# Mutating a minibinder against a bacterial thioesterase

The surface this binder covers on its target, a bacterial thioesterase, combines the exposed edge of a beta sheet with a neighboring helix and the loops around them. The sheet edge offers backbone hydrogen bonds, while the side chains nearby are a mix of aromatic, aliphatic and polar groups. The 70-residue minibinder lays its third strand along that edge and rests its first helix against the target's helix.

Target sequence: MNNNKIFIIDIEVRFRDLDALGHVNNAVFFTYFEEGRKNFSKKVFKVSNPSEFSFIMAHISCDYLKPVRLADRLKLQMWVKKIGKKSFDFDYKLVDRSDESKVYATGASVQVCYDYKEDKSIAVPDEMREKLSEYLKH

Starting binder: MPRPRLRRFRIVARVADAGGSRVLRPILEVRAPRFTDEDRAGVRDFLALHYLNTFGEPATDVRIRSVRES

Computed backbone of the complex, before any changes:
């Protein structure tokens, strides 16, 4: 039985990501998580058109554990924490590519399925729910 | 030295594209001592990327209208 999958992408730290102290700026971690969601949508939902599986970001959090510097080689681990009626939650872990025990940050986000033409939330579509369920971690 | 508390910010931002604009109201939670001008710039970059991924249209302008800690 295939369950509790973890979705993984490499993250490239760019010079523009750094503050004056040579550390990745706090708000940039949100863009790393967004890159994860974009890749998840492309590779798991197999969506090339956003209107097919539309959702908006209601909430996002990041807890910084270690400073990230330009030379750091990162990967993002993400999985589904919860699937609600109209929403689903991701959890994130940003780790060293060579040593997963070295955790730089953790995060979470709440996505609400949304019909932007009607300006209202909608139920998580059955196909989306099925794909999310493969990554659901208890 | 104790870690900063997780701080919750309610953001109101207007994001424009070629055809119009939308208001986004995300809640951001971060463990940081303060919300700086550099953080604002990073949030604008994040919202532009998120807008493209959500609506399929490149943002032409991102304006943070307010940041309220709650």
């Amino acid at each position: 039985m295939n369950n509790n999958k973890i979705f993984i992408i490499d993250i490239e730290v760019r010079f523009r990501d750094l503050d004056a102290l040579g550390h990745v700026n706090n708000a940039v971690f949100f863009t790393y998580f967004e890159e994860g969601r974009k890749n998840f949508s492309k590779k798991v939902f197999k969506v090339s058109n956003p209107s097919e599986f539309s959702f908006i970001m209601a909430h996002i959090s990041c807890d910084y554990l270690k400073p990230v510097r330009l030379a750091d080689r990162l990967k993002l681990q993400m999985w589904v924490k919860k699937i609600g009626k109209k929403s689903f939650d991701f959890d994130y872990k940003l780790v060293d590519r060579s040593d997963e025990s070295k955790v730089y940050a953790t995060g979470a986000s709440v996505q609400v399925c949304y019909d932007y033409k009607e300006d209202k939330s909608i139920a998580v579509p059955d196909e989306m729910r099925e794909k999310l369920s493969e990554y659901l971690k208890h | 030295m104790p870690r900063p508390r997780l701080r919750r910010f309610r953001i109101v931002a207007r994001v424009a594209d070629a055809g119009g604009s939308r208001v986004l109201r995300p809640i951001l939670e971060v463990r940081a001592p303060r919300f700086t001008d550099e953080d604002r710039a990073g949030v604008r970059d994040f919202l532009a990327l998120h807008y493209l991924n959500t609506f399929g249209e490149p943002a032409t302008d991102v304006r943070i209208r307010s940041v309220r800690e709650s």

All structures and binding effects here are computed predictions, and experiments might show something different. Each variant is made from the best design so far, called the template, and compared with it.

## L52->Y

Binder L52 sits in the first helix, where it only grazes target P50. Replacing it with tyrosine leaves predicted binding essentially unchanged. The larger aromatic side chain finds no lasting partner on the target, which suggests that this position contributes little to the interface. The starting design remains the template.

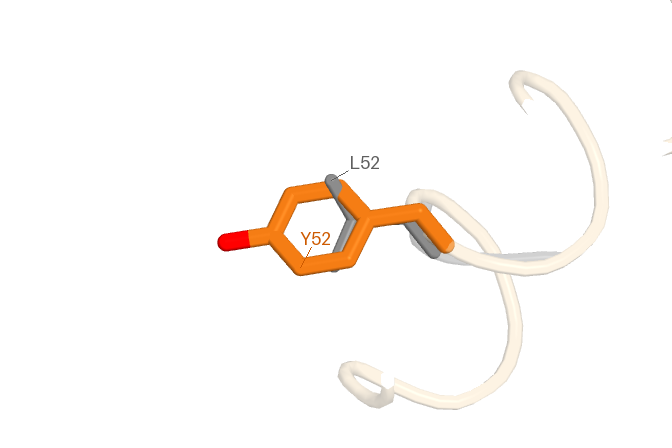
L52->Y, with the old side chain in gray and the new one in orange; target residues, blue in the close-ups, are too distant to appear here. These views use one predicted model apiece and draw its polar contacts as dashes; the text follows the consensus of the predictions, so the two can differ.

## G56->L

This mutation puts leucine in place of G56, a binder loop residue that also brushes target P50. The variant scores level with the template. Leucine does settle against P50, but elsewhere binder R31 loses its backbone hydrogen bond to target C62. The added packing may be too peripheral to matter, or may be offset by that loss. Glycine stays.

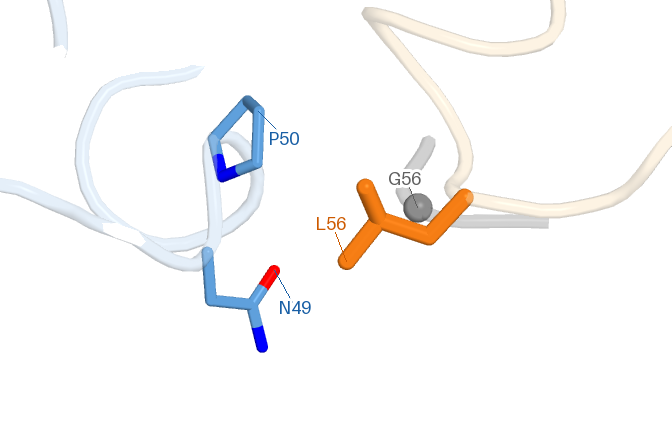
G56->L beside target N49 and P50.

## V30->M

On the binder's third strand, V30 lies against the rings of target F30 and Y64. With methionine here, predicted affinity rises, and the variant becomes the template.

M30 keeps the contact with target F30 and reaches N26 in place of Y64. Its neighbor, binder R31, trades the backbone bond with target C62 for one to N26 and picks up contact with Y64. A longer, flexible hydrophobic side chain probably fills the space between the target's helix and sheet more fully than valine does.

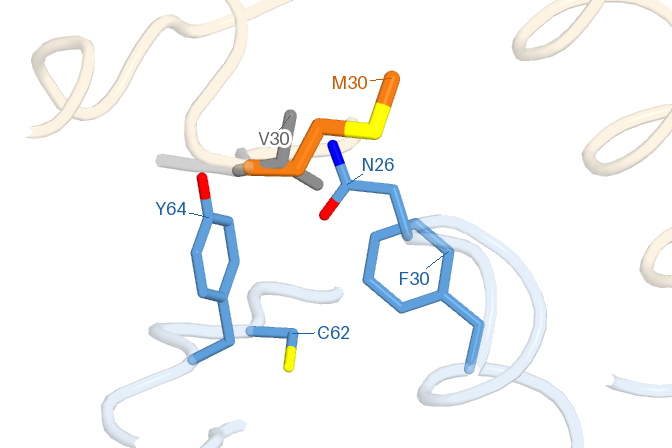
V30->M among target N26, F30, C62 and Y64.

## A32->I

Just past that strand, binder loop residue A32 makes only glancing contact with target N26. Changing it to isoleucine is predicted to strengthen binding, so I32 joins M30 in the template.

Isoleucine rests against both N26 and Y64 of the target, likely covering surface that a methyl group cannot reach. Nearby, binder M30 now meets target Y64, binder R31 returns to its backbone pairing with target C62, and binder D39 forms a hydrogen bond to target N26.

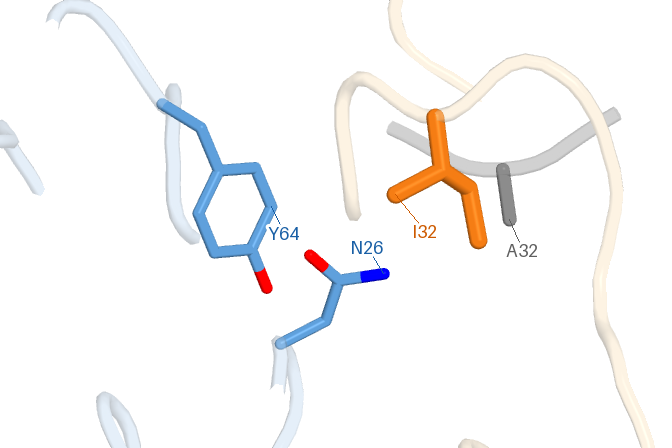
A32->I with target N26 and Y64.

## I32->V

Valine trims one carbon from binder I32, which touches target N26 and Y64. Predicted affinity holds about steady. V32 reaches the same target residues, so a compact, branched hydrophobic side chain seems sufficient, with or without the extra carbon. The template keeps isoleucine.

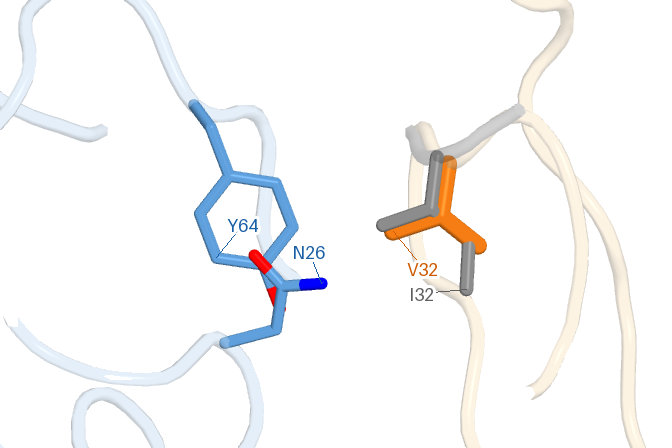
I32->V next to target N26 and Y64.

## F46->Y

F46 projects from the binder's helix onto a hydrophobic patch formed by target F30, M57 and I60. Tyrosine adds a hydroxyl to its ring. The variant performs about as well as the template in silico and is not carried forward. Y46 stays on target F30 but exchanges M57 and I60 for T31, suggesting that an aromatic ring has some freedom in how it sits here.

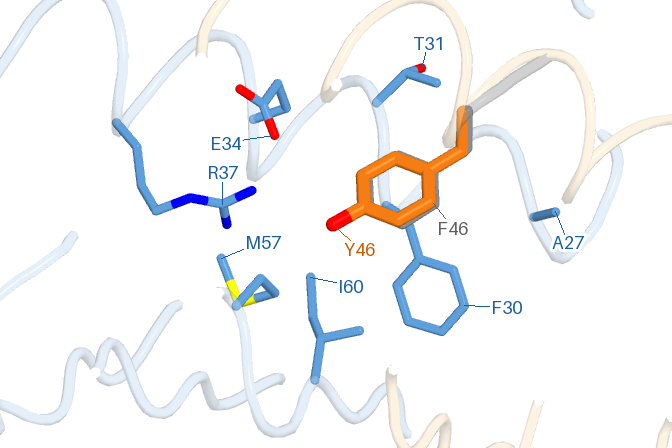
F46->Y with surrounding target residues, including F30, T31, M57 and I60.

## N53->D

Binder helix residue N53 leans on target E34 and hydrogen bonds to it. Aspartate has nearly the same shape but carries a negative charge. Predicted binding is about the same, and asparagine is retained. D53 forms a salt bridge with target K38, but gives up the hydrogen bond and places its charge beside the equally negative E34. Attraction and repulsion plausibly cancel.

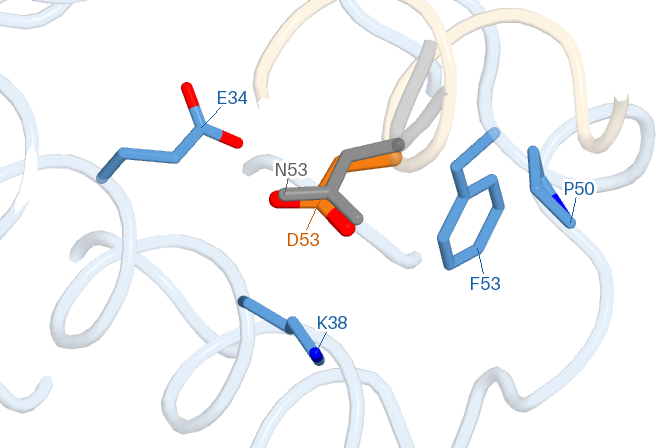
N53->D near target E34, K38, P50 and F53.

## F46->I

Here the ring of binder F46, which contacts target F30, M57 and I60, gives way to a smaller, branched isoleucine. Predicted affinity falls, so phenylalanine stays.

I46 touches target F30, T31 and E34. Losing M57 and I60 is unlikely to be the whole explanation, because tyrosine loses them too at no evident cost. More likely, the broad face of an aromatic ring fills this site better. Isoleucine's branching close to the backbone may also fit less comfortably here.

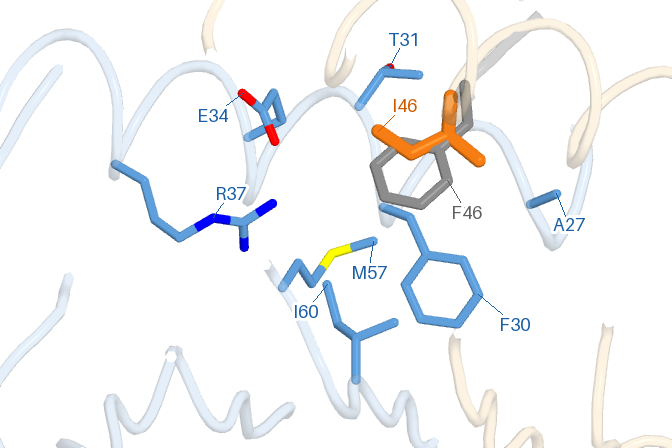
F46->I amid target residues including F30, T31, E34, M57 and I60.

## M30->S

In the template, binder M30 spans target N26, F30 and Y64. The mutation swaps it for a short, polar serine. This variant scores far below the template and is set aside.

S30 touches target Y64 and hydrogen bonds to it, but no longer reaches N26 or F30. The surroundings loosen too: binder R31 loses its backbone bond to target C62, binder I32 leaves target Y64, and binder D39 loses its bond to target N26. Hydrophobic bulk at position 30 appears to support this whole region in a way the new polar contact cannot.

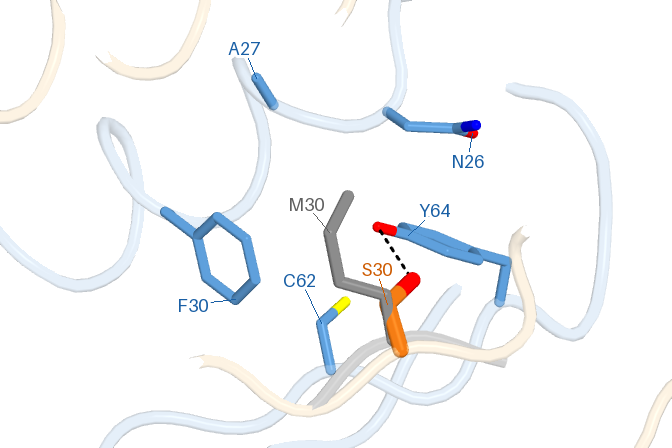
M30->S with target N26, A27, F30, C62 and Y64.

## R31->I

Binder loop residue R31 pairs its backbone with target C62, while its side chain lies along target D63 and forms a salt bridge. Substituting isoleucine has no clear effect on predicted affinity.

I31 preserves the backbone bond and still touches D63, although the salt bridge disappears, as does the one from binder R3 to D63. These charge pairs seem to add little, perhaps because water competes for them. Arginine remains in the template.

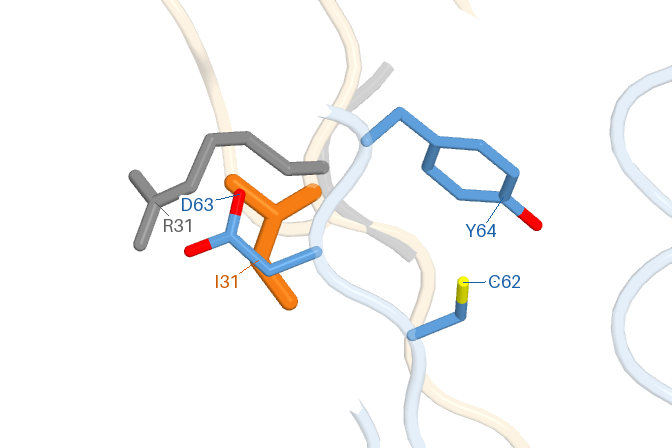
R31->I alongside target C62, D63 and Y64.

## I32->Y

This variant places a tyrosine ring where binder I32 nestles against target N26 and Y64. Predicted binding is sharply reduced, and isoleucine is kept.

Despite its size, Y32 hardly engages either residue. The hydrogen bonds from binder R31 to target C62 and from binder D39 to target N26 also vanish. Taken with alanine and valine, this points to a site with a limited size range, where a long, rigid ring probably cannot fit without disturbing its neighbors.

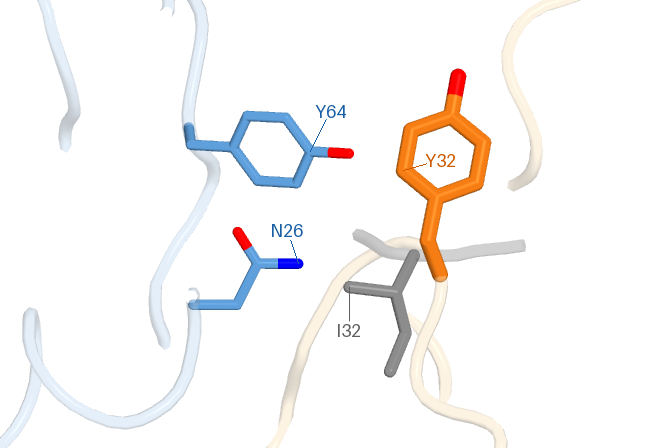
I32->Y beside target N26 and Y64.

## G42->Y

G42, in the binder's helix, has only marginal contact with target A27. Tyrosine introduces a large side chain where there was none. The variant scores about even with the template, which keeps glycine.

Y42 hydrogen bonds to the backbone of target R16 and L18 and lies against D17, N25 and V28. Meanwhile, binder M30 and I32 both lose touch with target Y64. The new contacts may simply compensate for the packing given up there.

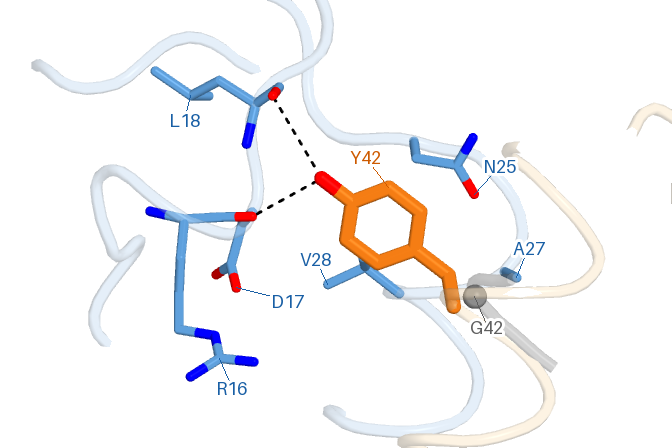
G42->Y with target R16, D17, L18, N25, A27 and V28.

## R25->E

Glutamate reverses the charge of R25, a binder loop residue that skims target A58. Predicted binding is effectively unchanged. E25 makes no persistent contact with the target, so the position is probably too far out for its charge to matter. The mutation is not adopted.

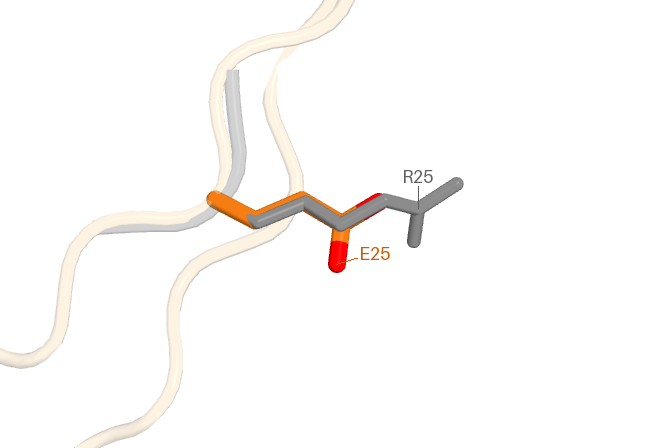
R25->E, with no target residue near enough to be drawn.

## E29->D

Binder strand residue E29 pairs its backbone with target I60 and C62. It also lies across target H59 and S61 and hydrogen bonds to H59. Shortening it to aspartate leaves predicted affinity about where it was. D29 maintains all of these interactions, suggesting that the extra length is dispensable. The template continues with glutamate.

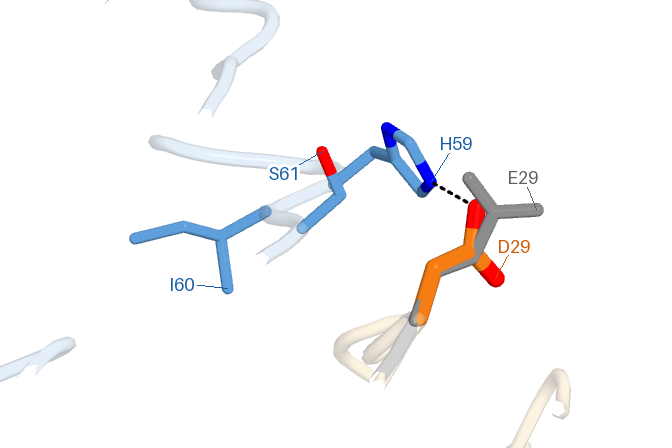
E29->D opposite target H59, I60 and S61.

## L6->P

Near the binder's N-terminus, loop residue L6 lightly brushes target C62. With proline, which restricts the backbone, the variant matches the template in silico. P6 has no stable target contact, and the loop apparently tolerates the added stiffness. Leucine is retained.

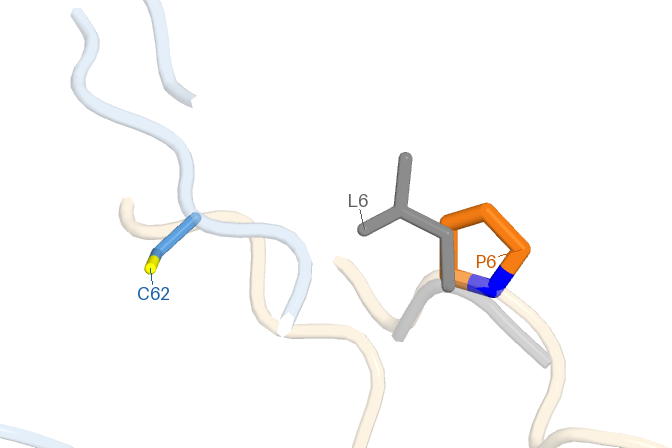
L6->P near target C62.

## L28->F

L28 points from the binder's third strand toward target F30 and I60, touching both. Enlarging it to phenylalanine is predicted to neither strengthen nor weaken binding appreciably. F28 has the same partners, while binder F46 loses contact with target I60. The bigger ring may just redistribute packing within a patch that is already filled, and leucine stays.

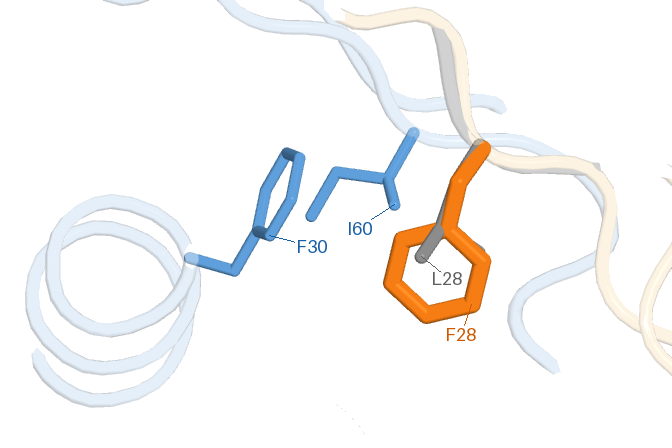
L28->F with target F30 and I60.

## E29->L

Leucine removes the charge from binder E29, which hydrogen bonds to target H59 and rests on H59 and S61. Predicted affinity shows no real change, so the template stands.

L29 loses the bond to H59 but still covers both residues and keeps the backbone pairing with target I60 and C62. Since glutamate, aspartate and leucine fare alike, the backbone probably does most of the work at this position.

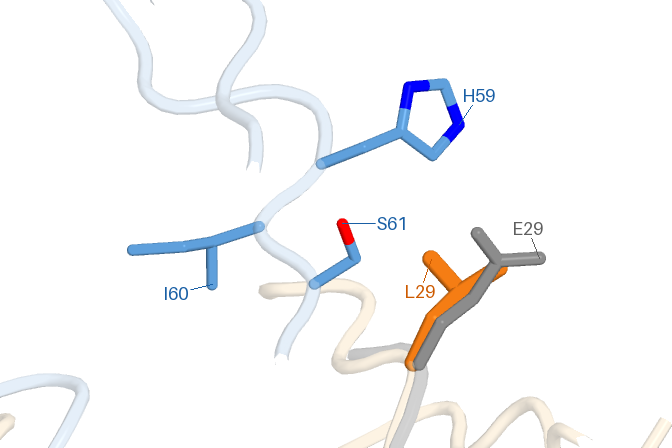
E29->L across from target H59, I60 and S61.

## The final design: V30->M/A32->I

The best design overall carries V30->M/A32->I. It scores far above the starting binder, and its interface is predicted with confidence.

Final binder: MPRPRLRRFRIVARVADAGGSRVLRPILEMRIPRFTDEDRAGVRDFLALHYLNTFGEPATDVRIRSVRES

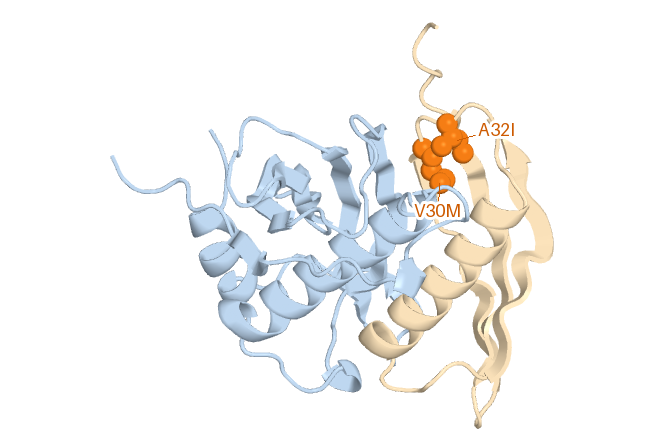
The final complex, with the target in pale blue, the binder in pale orange and the side chains of V30->M/A32->I as orange spheres.

## What this target wants from a binder

The predictions favor a binder that extends the target's sheet and packs hydrophobic side chains beside it. The backbones of binder I27, E29 and R31 pair with target A58, I60 and C62. Binder position 30 does best with a long, flexible hydrophobic residue, methionine, against target N26, F30 and Y64. Binder position 32 favors a medium-sized branched one, isoleucine or valine, against target N26 and Y64.

On the binder's helix, the predictions favor an aromatic ring at position 46, either phenylalanine or tyrosine, over target F30. Binder position 28 shares that patch and accepts leucine or phenylalanine. Binder L49, H50 and N53 complete the modelled interface around target E34, though only N53 is varied here.

The changes to avoid in the binder are a small polar residue at 30, a bulky ring or a return to alanine at 32, and replacing the ring at 46 with isoleucine. Positions 6, 25, 29, 31, 42, 52, 53 and 56 tolerate the substitutions tried without a clear gain. On this surface, predicted affinity responds more to the fit of a few hydrophobic side chains than to added salt bridges or extra contacts at the rim.